Substitutions in a minibinder against a DUF2846 protein

The target was a DUF2846 domain-containing protein from Cytophagales.

Target sequence: MKNKPIRKLFLIVIIFSLFSCERRKSLYIYISNESYDQKEVPINVFIDDSLYIEDTIHFSIVSNNFDSYVFKIDNGDHEVKVVTDNLIEIKEIDFPKENYLTILYRYKLLGQEGREFYKNLYGKDHGYDTVLNPKQILIGIEENQDHVMY

Starting binder sequence: SNHELLPYKPAQAREYMALLREALRMNEAGEVDVSKEDVRQIRIILDALENSKSEEVLTLAFNAARRMVEKYYG

Structure prediction before any mutation:
Amino acid sequence: MKNKPIRKLFLIVIIFSLFSCERRKSLYIYISNESYDQKEVPINVFIDDSLYIEDTIHFSIVSNNFDSYVFKIDNGDHEVKVVTDNLIEIKEIDFPKENYLTILYRYKLLGQEGREFYKNLYGKDHGYDTVLNPKQILIGIEENQDHVMY
Amino acid sequence: SNHELLPYKPAQAREYMALLREALRMNEAGEVDVSKEDVRQIRIILDALENSKSEEVLTLAFNAARRMVEKYYG
Repeated sequence: MKNKPIRKLFLIVIIFSLFSCERRKSLYIYISNESYDQKEVPINVFIDDSLYIEDTIHFSIVSNNFDSYVFKIDNGDHEVKVVTDNLIEIKEIDFPKENYLTILYRYKLLGQEGREFYKNLYGKDHGYDTVLNPKQILIGIEENQDHVMY
Repeated sequence: SNHELLPYKPAQAREYMALLREALRMNEAGEVDVSKEDVRQIRIILDALENSKSEEVLTLAFNAARRMVEKYYG
């Protein structure tokens, strides 16, 4: 019967460890390359000028196929800077209130049908947009999220 | 310049189509002056918005419709 106090102490320690882990919010960052015409994009994410993500994001035709990242950061205001090739996008967040970021990269050229439509509509291709979606970074910010995208 | 394509919006496309059909009707009646080239373009835009199954073509036609409506209706 001498092991019962040790078992209760061990259970109490496990419970405290679980509660301690659940009390701190995490910053969730999800990145998707939605570019049909750039299959790989190098993306760097800085938080307060420190590099947190340095990765190459592969194109996916699945709209919910995100690369996911999880960090512990200090509470308060943070500057999040996303850098790809020649693009920079900056957002301010108030953590832990704003703890969920989505980063989308878009780029799509006109396909054959679009170019044929423009040729029909305007006569000759006279140098207007050959781009359906210009190269762009879209940052979405959401509050109080504790979910993980797979 | 700043001529980004807006996403295709079916409800707004129907509104643009109604305005462009009205513009063609008024031009035929002599009530407004729509250039011969713009008449040709409006007919191509209307045909695409009515009949195309291509999201790309619908997006282009929707934005061309928006610009044409802005030209004649402000």

All structures and outcomes described here came from computation, and none was measured in an experiment.

The first mutant changed the binder's Thr59 to Tyr, Ala61 to Trp and Ala64 to Phe, all in helix 3. On the target, Thr59 had rested against Leu132 and Ala61 against Phe117, while Ala64 had grazed Leu121 and Tyr122. The predicted effect on binding was severely detrimental. No reliable pose emerged, perhaps because the aromatic rings could not all fit, and the starting sequence remained the working design.

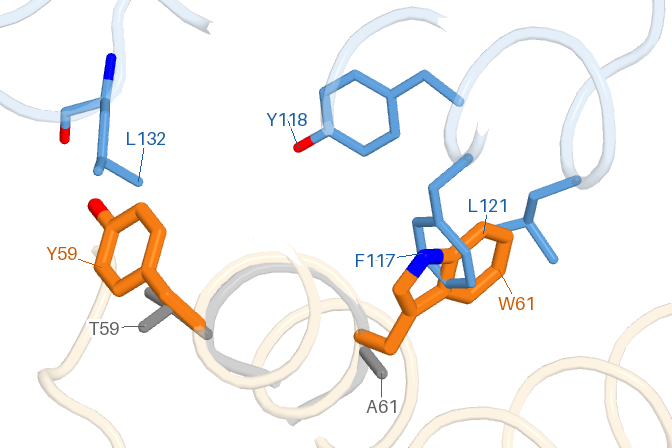
Ala61 to Trp and Thr59 to Tyr, overlaid on the earlier pose near target Phe117 and Leu132, with old side chains gray, new ones orange and target residues blue. These views use one predicted model apiece and draw its polar contacts as dashes; the discussion ignores those that don't recur across predictions.

The second mutant changed Leu5 to Ile, Arg40 to Ser and Ala61 to Glu. Loop residue Leu5 had touched the target's Leu132, Arg40 in helix 2 had hydrogen-bonded to the target backbone at Asn120 and Leu121, and Ala61 had met Phe117. This variant was predicted to bind far less tightly than the working design and was dropped. Its placement was uncertain. Burying a charge against Phe117 could be costly, though that substitution was not tested alone.

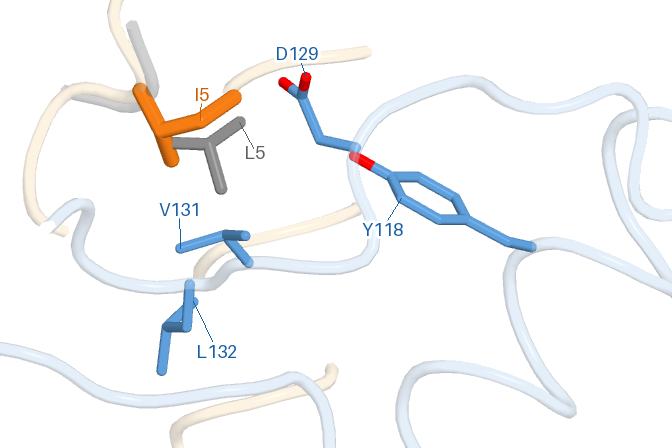
Leu5 to Ile, overlaid on the earlier pose near target Tyr118, Val131 and Leu132.

Next, Glu56 in helix 3 was changed to Asn. The glutamate had lain against the target's Leu110 and Gly114 and hydrogen-bonded to the backbone of Gly111. The variant looked like a far better binder in the model and became the working design. Asn56 formed hydrogen bonds with the target's Lys108 and Leu110 backbone. Elsewhere, the binder's Glu4 bonded to target Gln136 and its Leu5 reached Lys108 and Asn133, although its Leu60 left Leu110. The shorter, neutral amide probably let the binder settle into a better position.

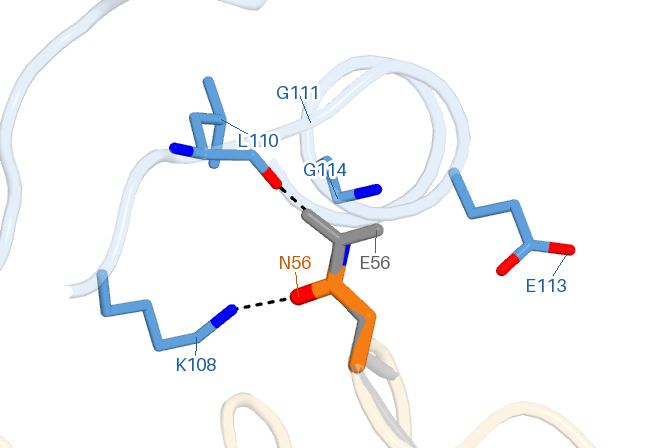
Glu56 to Asn, with the old binder overlaid on the new pose, near target Lys108, Leu110 and Gly111.

Thr59 was then changed to Ala. In the current pose, the threonine had hydrogen-bonded to the target's Tyr36 and packed against both Tyr36 and Lys108. Predicted affinity increased, and the substitution was carried forward. Ala59 kept only the packing on Tyr36. A methyl group may suit this space better than a branched side chain, even at the price of a hydrogen bond.

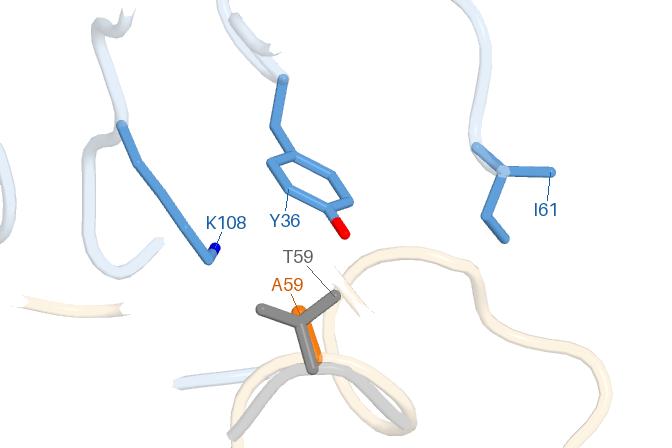
Thr59 to Ala beside target Tyr36, Ile61 and Lys108.

The fifth mutant changed Glu55 to Asp, Ala59 to Gly and Arg67 to Ala, all in helix 3. Glu55 had packed on the target's Tyr36 and Ile61 and formed a salt bridge with Lys39. Ala59 had touched Tyr36, and Arg67 had brushed Tyr122. Together the substitutions were predicted to be detrimental and were not kept. Asp55 lay against target Phe59 and Ile61 without the salt bridge, Gly59 hardly reached Tyr36, and Ala67 made no lasting contact. Any of these losses could have mattered, as could glycine's tendency to loosen a helix.

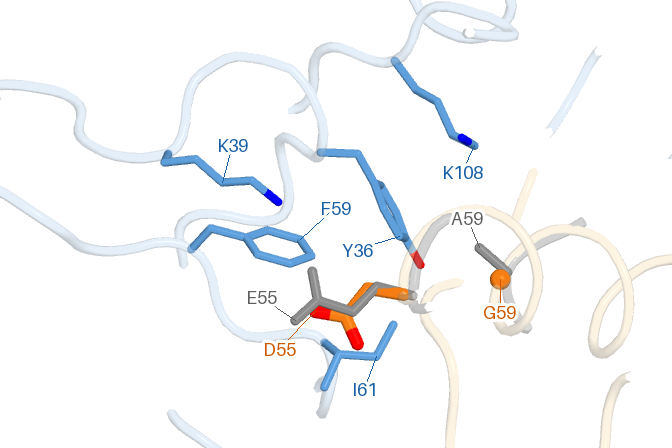
Glu55 to Asp and Ala59 to Gly near target Tyr36, Lys39, Phe59 and Ile61.

Arg40, which bonded to the target backbone at Asn120 and Leu121, was next changed to Met. The modelled complex was about as stable as before, and the working design stood. Met40 had no persistent contact with the target, so the arginine's hydrogen bonds apparently added little, perhaps because water could replace them.

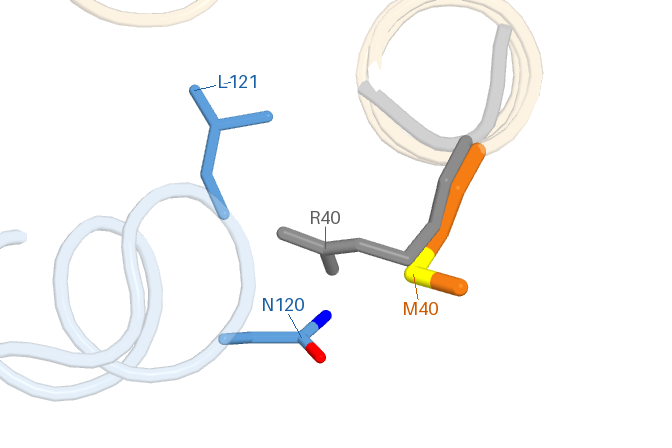
Arg40 to Met near target Asn120 and Leu121.

The seventh mutant changed Leu5 to Met, Leu6 to Ile and Ala61 to Pro. On the target, Leu5 had covered Lys108 and Leu132, Leu6 had skimmed Arg106, and Ala61 had met Phe117. The computed effect on binding was strongly unfavorable, and the mutant was discarded. It had no dependable pose. Proline lacks the backbone NH that a helix needs, which made it a plausible but unproven cause.

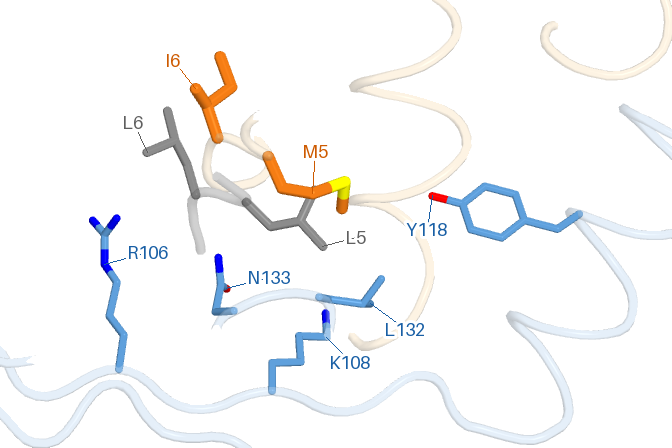
Leu5 to Met and Leu6 to Ile near target Arg106, Lys108 and Leu132.

Another mutant changed Arg40 to Lys, again replacing the side chain that bonded to the target's Asn120 and Leu121. Taken alone, this substitution was expected to leave binding about as tight, and it was not adopted. Lys40 only grazed Asn120. As with methionine, losing the hydrogen bonds seemed to cost little.

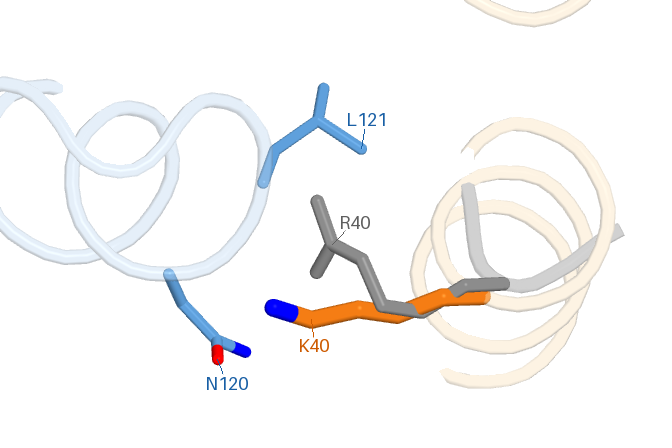
Arg40 to Lys near target Asn120 and Leu121.

The ninth mutant changed Gln12 to Met, Glu55 to Tyr and Ala64 to Arg. Gln12, in helix 1, had no stable contact with the target. Glu55 had engaged the target's Tyr36, Lys39 and Ile61, and Ala64 had lightly touched Leu121 and Tyr122. The variant looked like a far worse binder in the prediction and was set aside. With no trustworthy pose, the loss of the salt bridge and crowding at position 64 were only possible explanations.

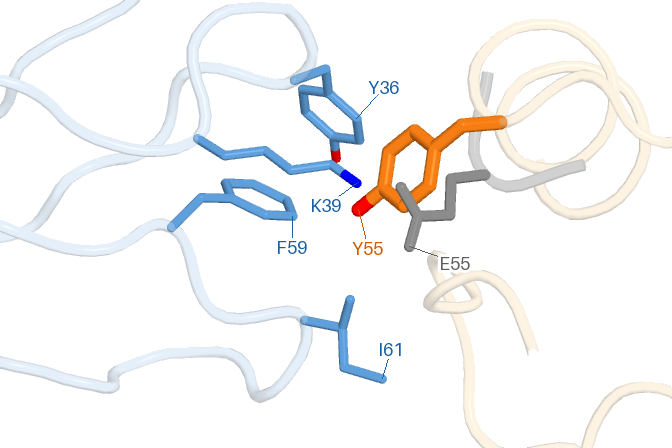
Glu55 to Tyr near target Tyr36, Lys39, Phe59 and Ile61.

The tenth mutant changed Arg40 to Phe, Asn56 to Asp and Ala59 to Ile. These had contacted, respectively, the target's Asn120 and Leu121, its Lys108 and Leu110, and its Tyr36. Computed affinity fell sharply, so the working design was retained. Phe40 scarcely reached its neighbors, Asp56 formed a salt bridge with target Lys108 and bonded to the Gly111 backbone, and Ile59 packed on Tyr36 and Lys108. The binder's Ser54 gained packing on Glu113, but its Leu5, Pro7 and Tyr8 lost their packing on Lys108, Glu34 and Ile61, respectively. Bulk at 59 or charge at 56 may have displaced that loop.

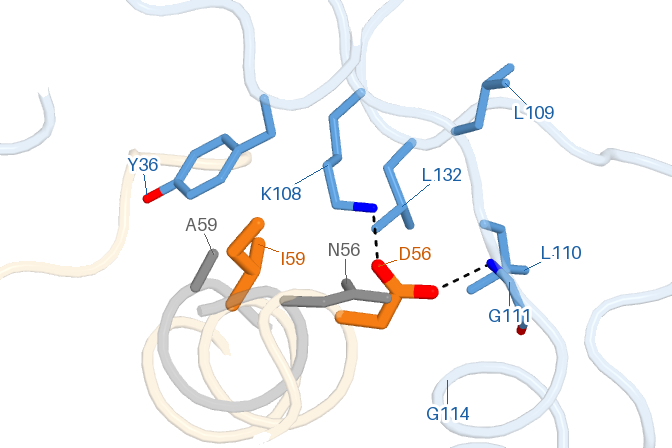
Asn56 to Asp and Ala59 to Ile near target Tyr36, Lys108 and Gly111.

The next mutant changed Leu5 to Phe, Leu60 to Met and Glu70 to Ala. Leu5 had packed on the target's Lys108 and Leu132, and Leu60 in helix 3 on Lys108, Gly114, Phe117 and Tyr118. Glu70 had no regular partner. The combination was predicted to benefit binding and became the working design. Phe5 kept both packing partners and made a backbone hydrogen bond to Asn133. Met60 lay among target Leu110, Phe117, Tyr118 and Leu132, while Ala70 stayed out of contact. Fuller nonpolar packing around Leu132 may have helped, but this mutant could not apportion the credit.

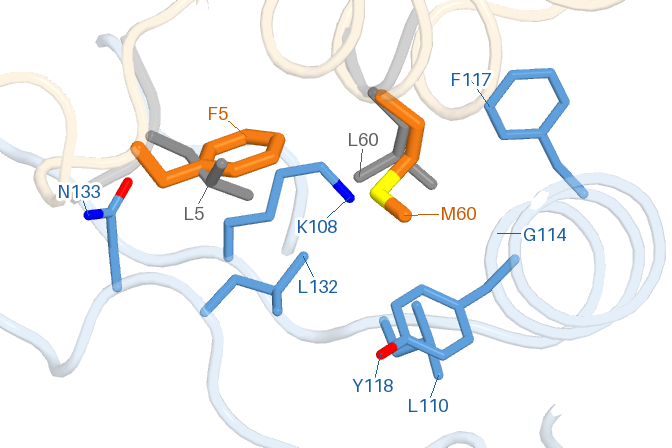
Leu60 to Met and Leu5 to Phe near target Lys108, Leu110, Phe117, Tyr118 and Leu132.

Pro7, a loop residue resting on the target's Glu34 and Ser63, was then changed to Val. Predicted stability of the complex was essentially unchanged, and proline stayed. Val7 touched target Glu34 and Tyr36, apparently trading one modest contact for another.

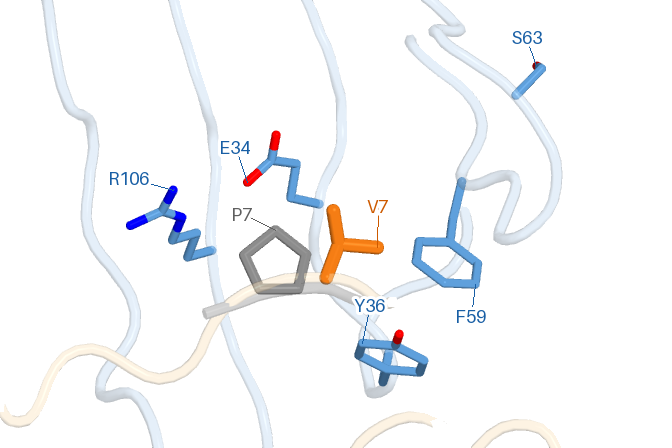
Pro7 to Val near target Glu34, Tyr36 and Ser63.

Ser54, in the loop before helix 3, had hydrogen-bonded to the target's Glu113 and was changed to Lys. The modelled effect on binding was neutral, so serine was kept. Lys54 packed against Glu113 and formed a salt bridge with it, while the binder's Pro7 lost target Ser63. A surface salt bridge may gain little once the cost of shedding water is paid.

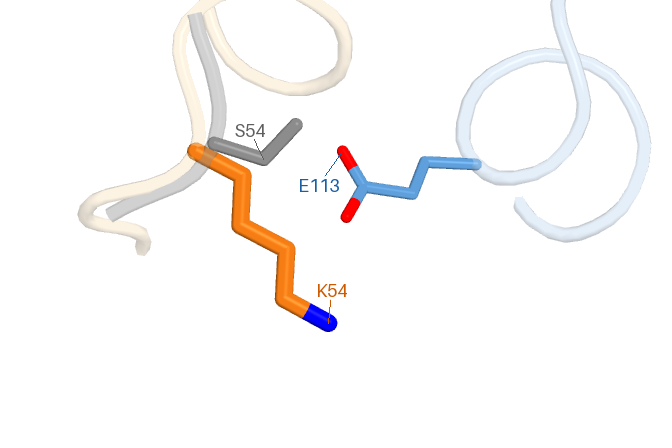
Ser54 to Lys beside target Glu113.

Ala64, in faint contact with the target's Leu121 and Tyr122, was changed to Ser. This variant was predicted to bind about as tightly as the working design and did not replace it. Ser64 hydrogen-bonded to Tyr122, and Pro7 again left target Ser63. The new bond probably just replaced one to water.

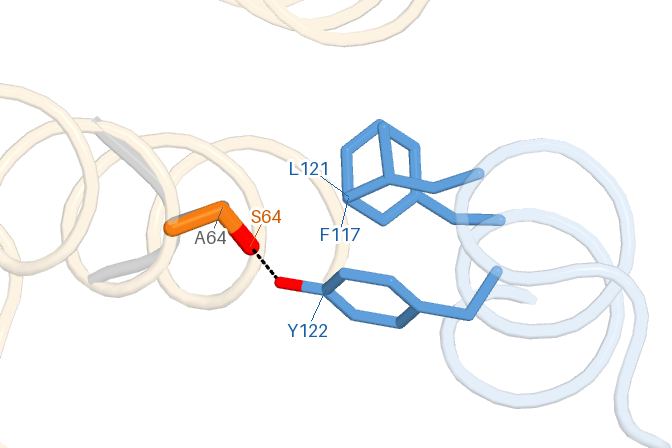
Ala64 to Ser near target Phe117, Leu121 and Tyr122.

Ala61, which sat against the target's Phe117, was also changed to Ser. In the model the variant looked neither better nor worse as a binder, and alanine remained. Ser61 still packed on Phe117, and the binder's Pro10 took over from Pro7 at target Ser63. Serine was presumably small enough to fit the same space.

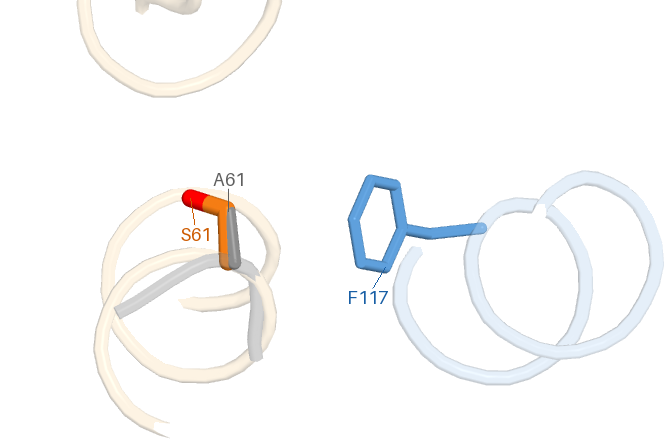
Ala61 to Ser beside target Phe117.

Met60, packed among the target's Leu110, Phe117, Tyr118 and Leu132, was changed back to Leu. Predicted affinity held, and methionine was retained. Leu60 touched Gly114 in place of Leu132, and Pro7 lost target Ser63. Since either side chain served, the earlier gain more likely came from Phe5 or Ala70, of which only Phe5 touched the target.

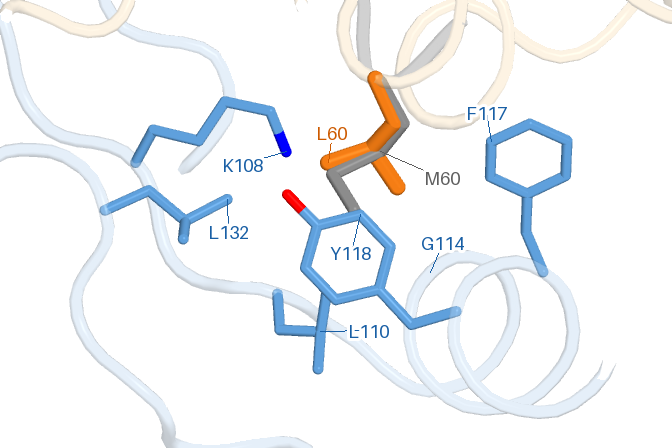
Met60 to Leu near target Leu110, Gly114, Phe117, Tyr118 and Leu132.

The best design overall carried Leu5 to Phe, Glu56 to Asn, Thr59 to Ala, Leu60 to Met and Glu70 to Ala. It was predicted to bind far better than the start, with a confidently modelled interface.

Final binder sequence: SNHEFLPYKPAQAREYMALLREALRMNEAGEVDVSKEDVRQIRIILDALENSKSENVLAMAFNAARRMVAKYYG

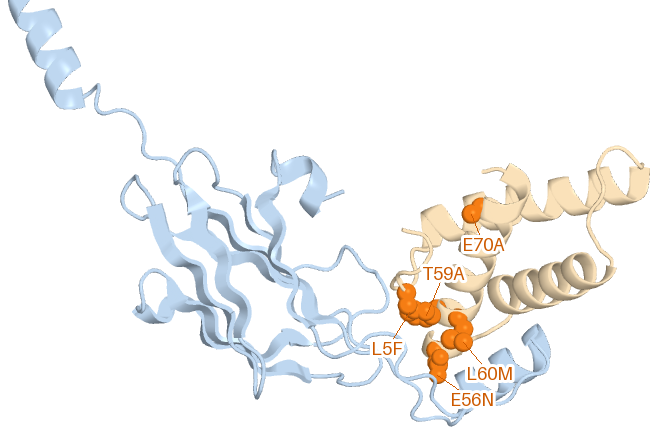
The final complex, with the target pale blue, the binder pale orange and side chains that differ from the start as orange spheres.

The predictions favored a nonpolar core over the target's Phe117, Tyr118 and Leu121, supplied by the binder's Ile44, Ile45, Ala48, Val57, Met or Leu at 60, and Ala or Ser at 61. Of these, only 60 and 61 were varied. The clearest single gains came from a short neutral amide at 56, facing target Lys108 and Leu110, and alanine at 59, against target Tyr36. The best design also placed Phe5 on target Leu132 and kept Glu55 paired with target Lys39, though neither was tested alone.

Binder positions 7, 40 and 54 tolerated the single substitutions tried, as did 64 with serine, and new polar bonds at 54 and 64 brought no predicted gain. The predictions argued against large side chains at 59, 61 and 64, glycine at 59, charge or proline at 61, and an acid at 56. Apart from the comparison of Glu with Asn at 56, those cautions rested on mutants with several substitutions and so remained tentative.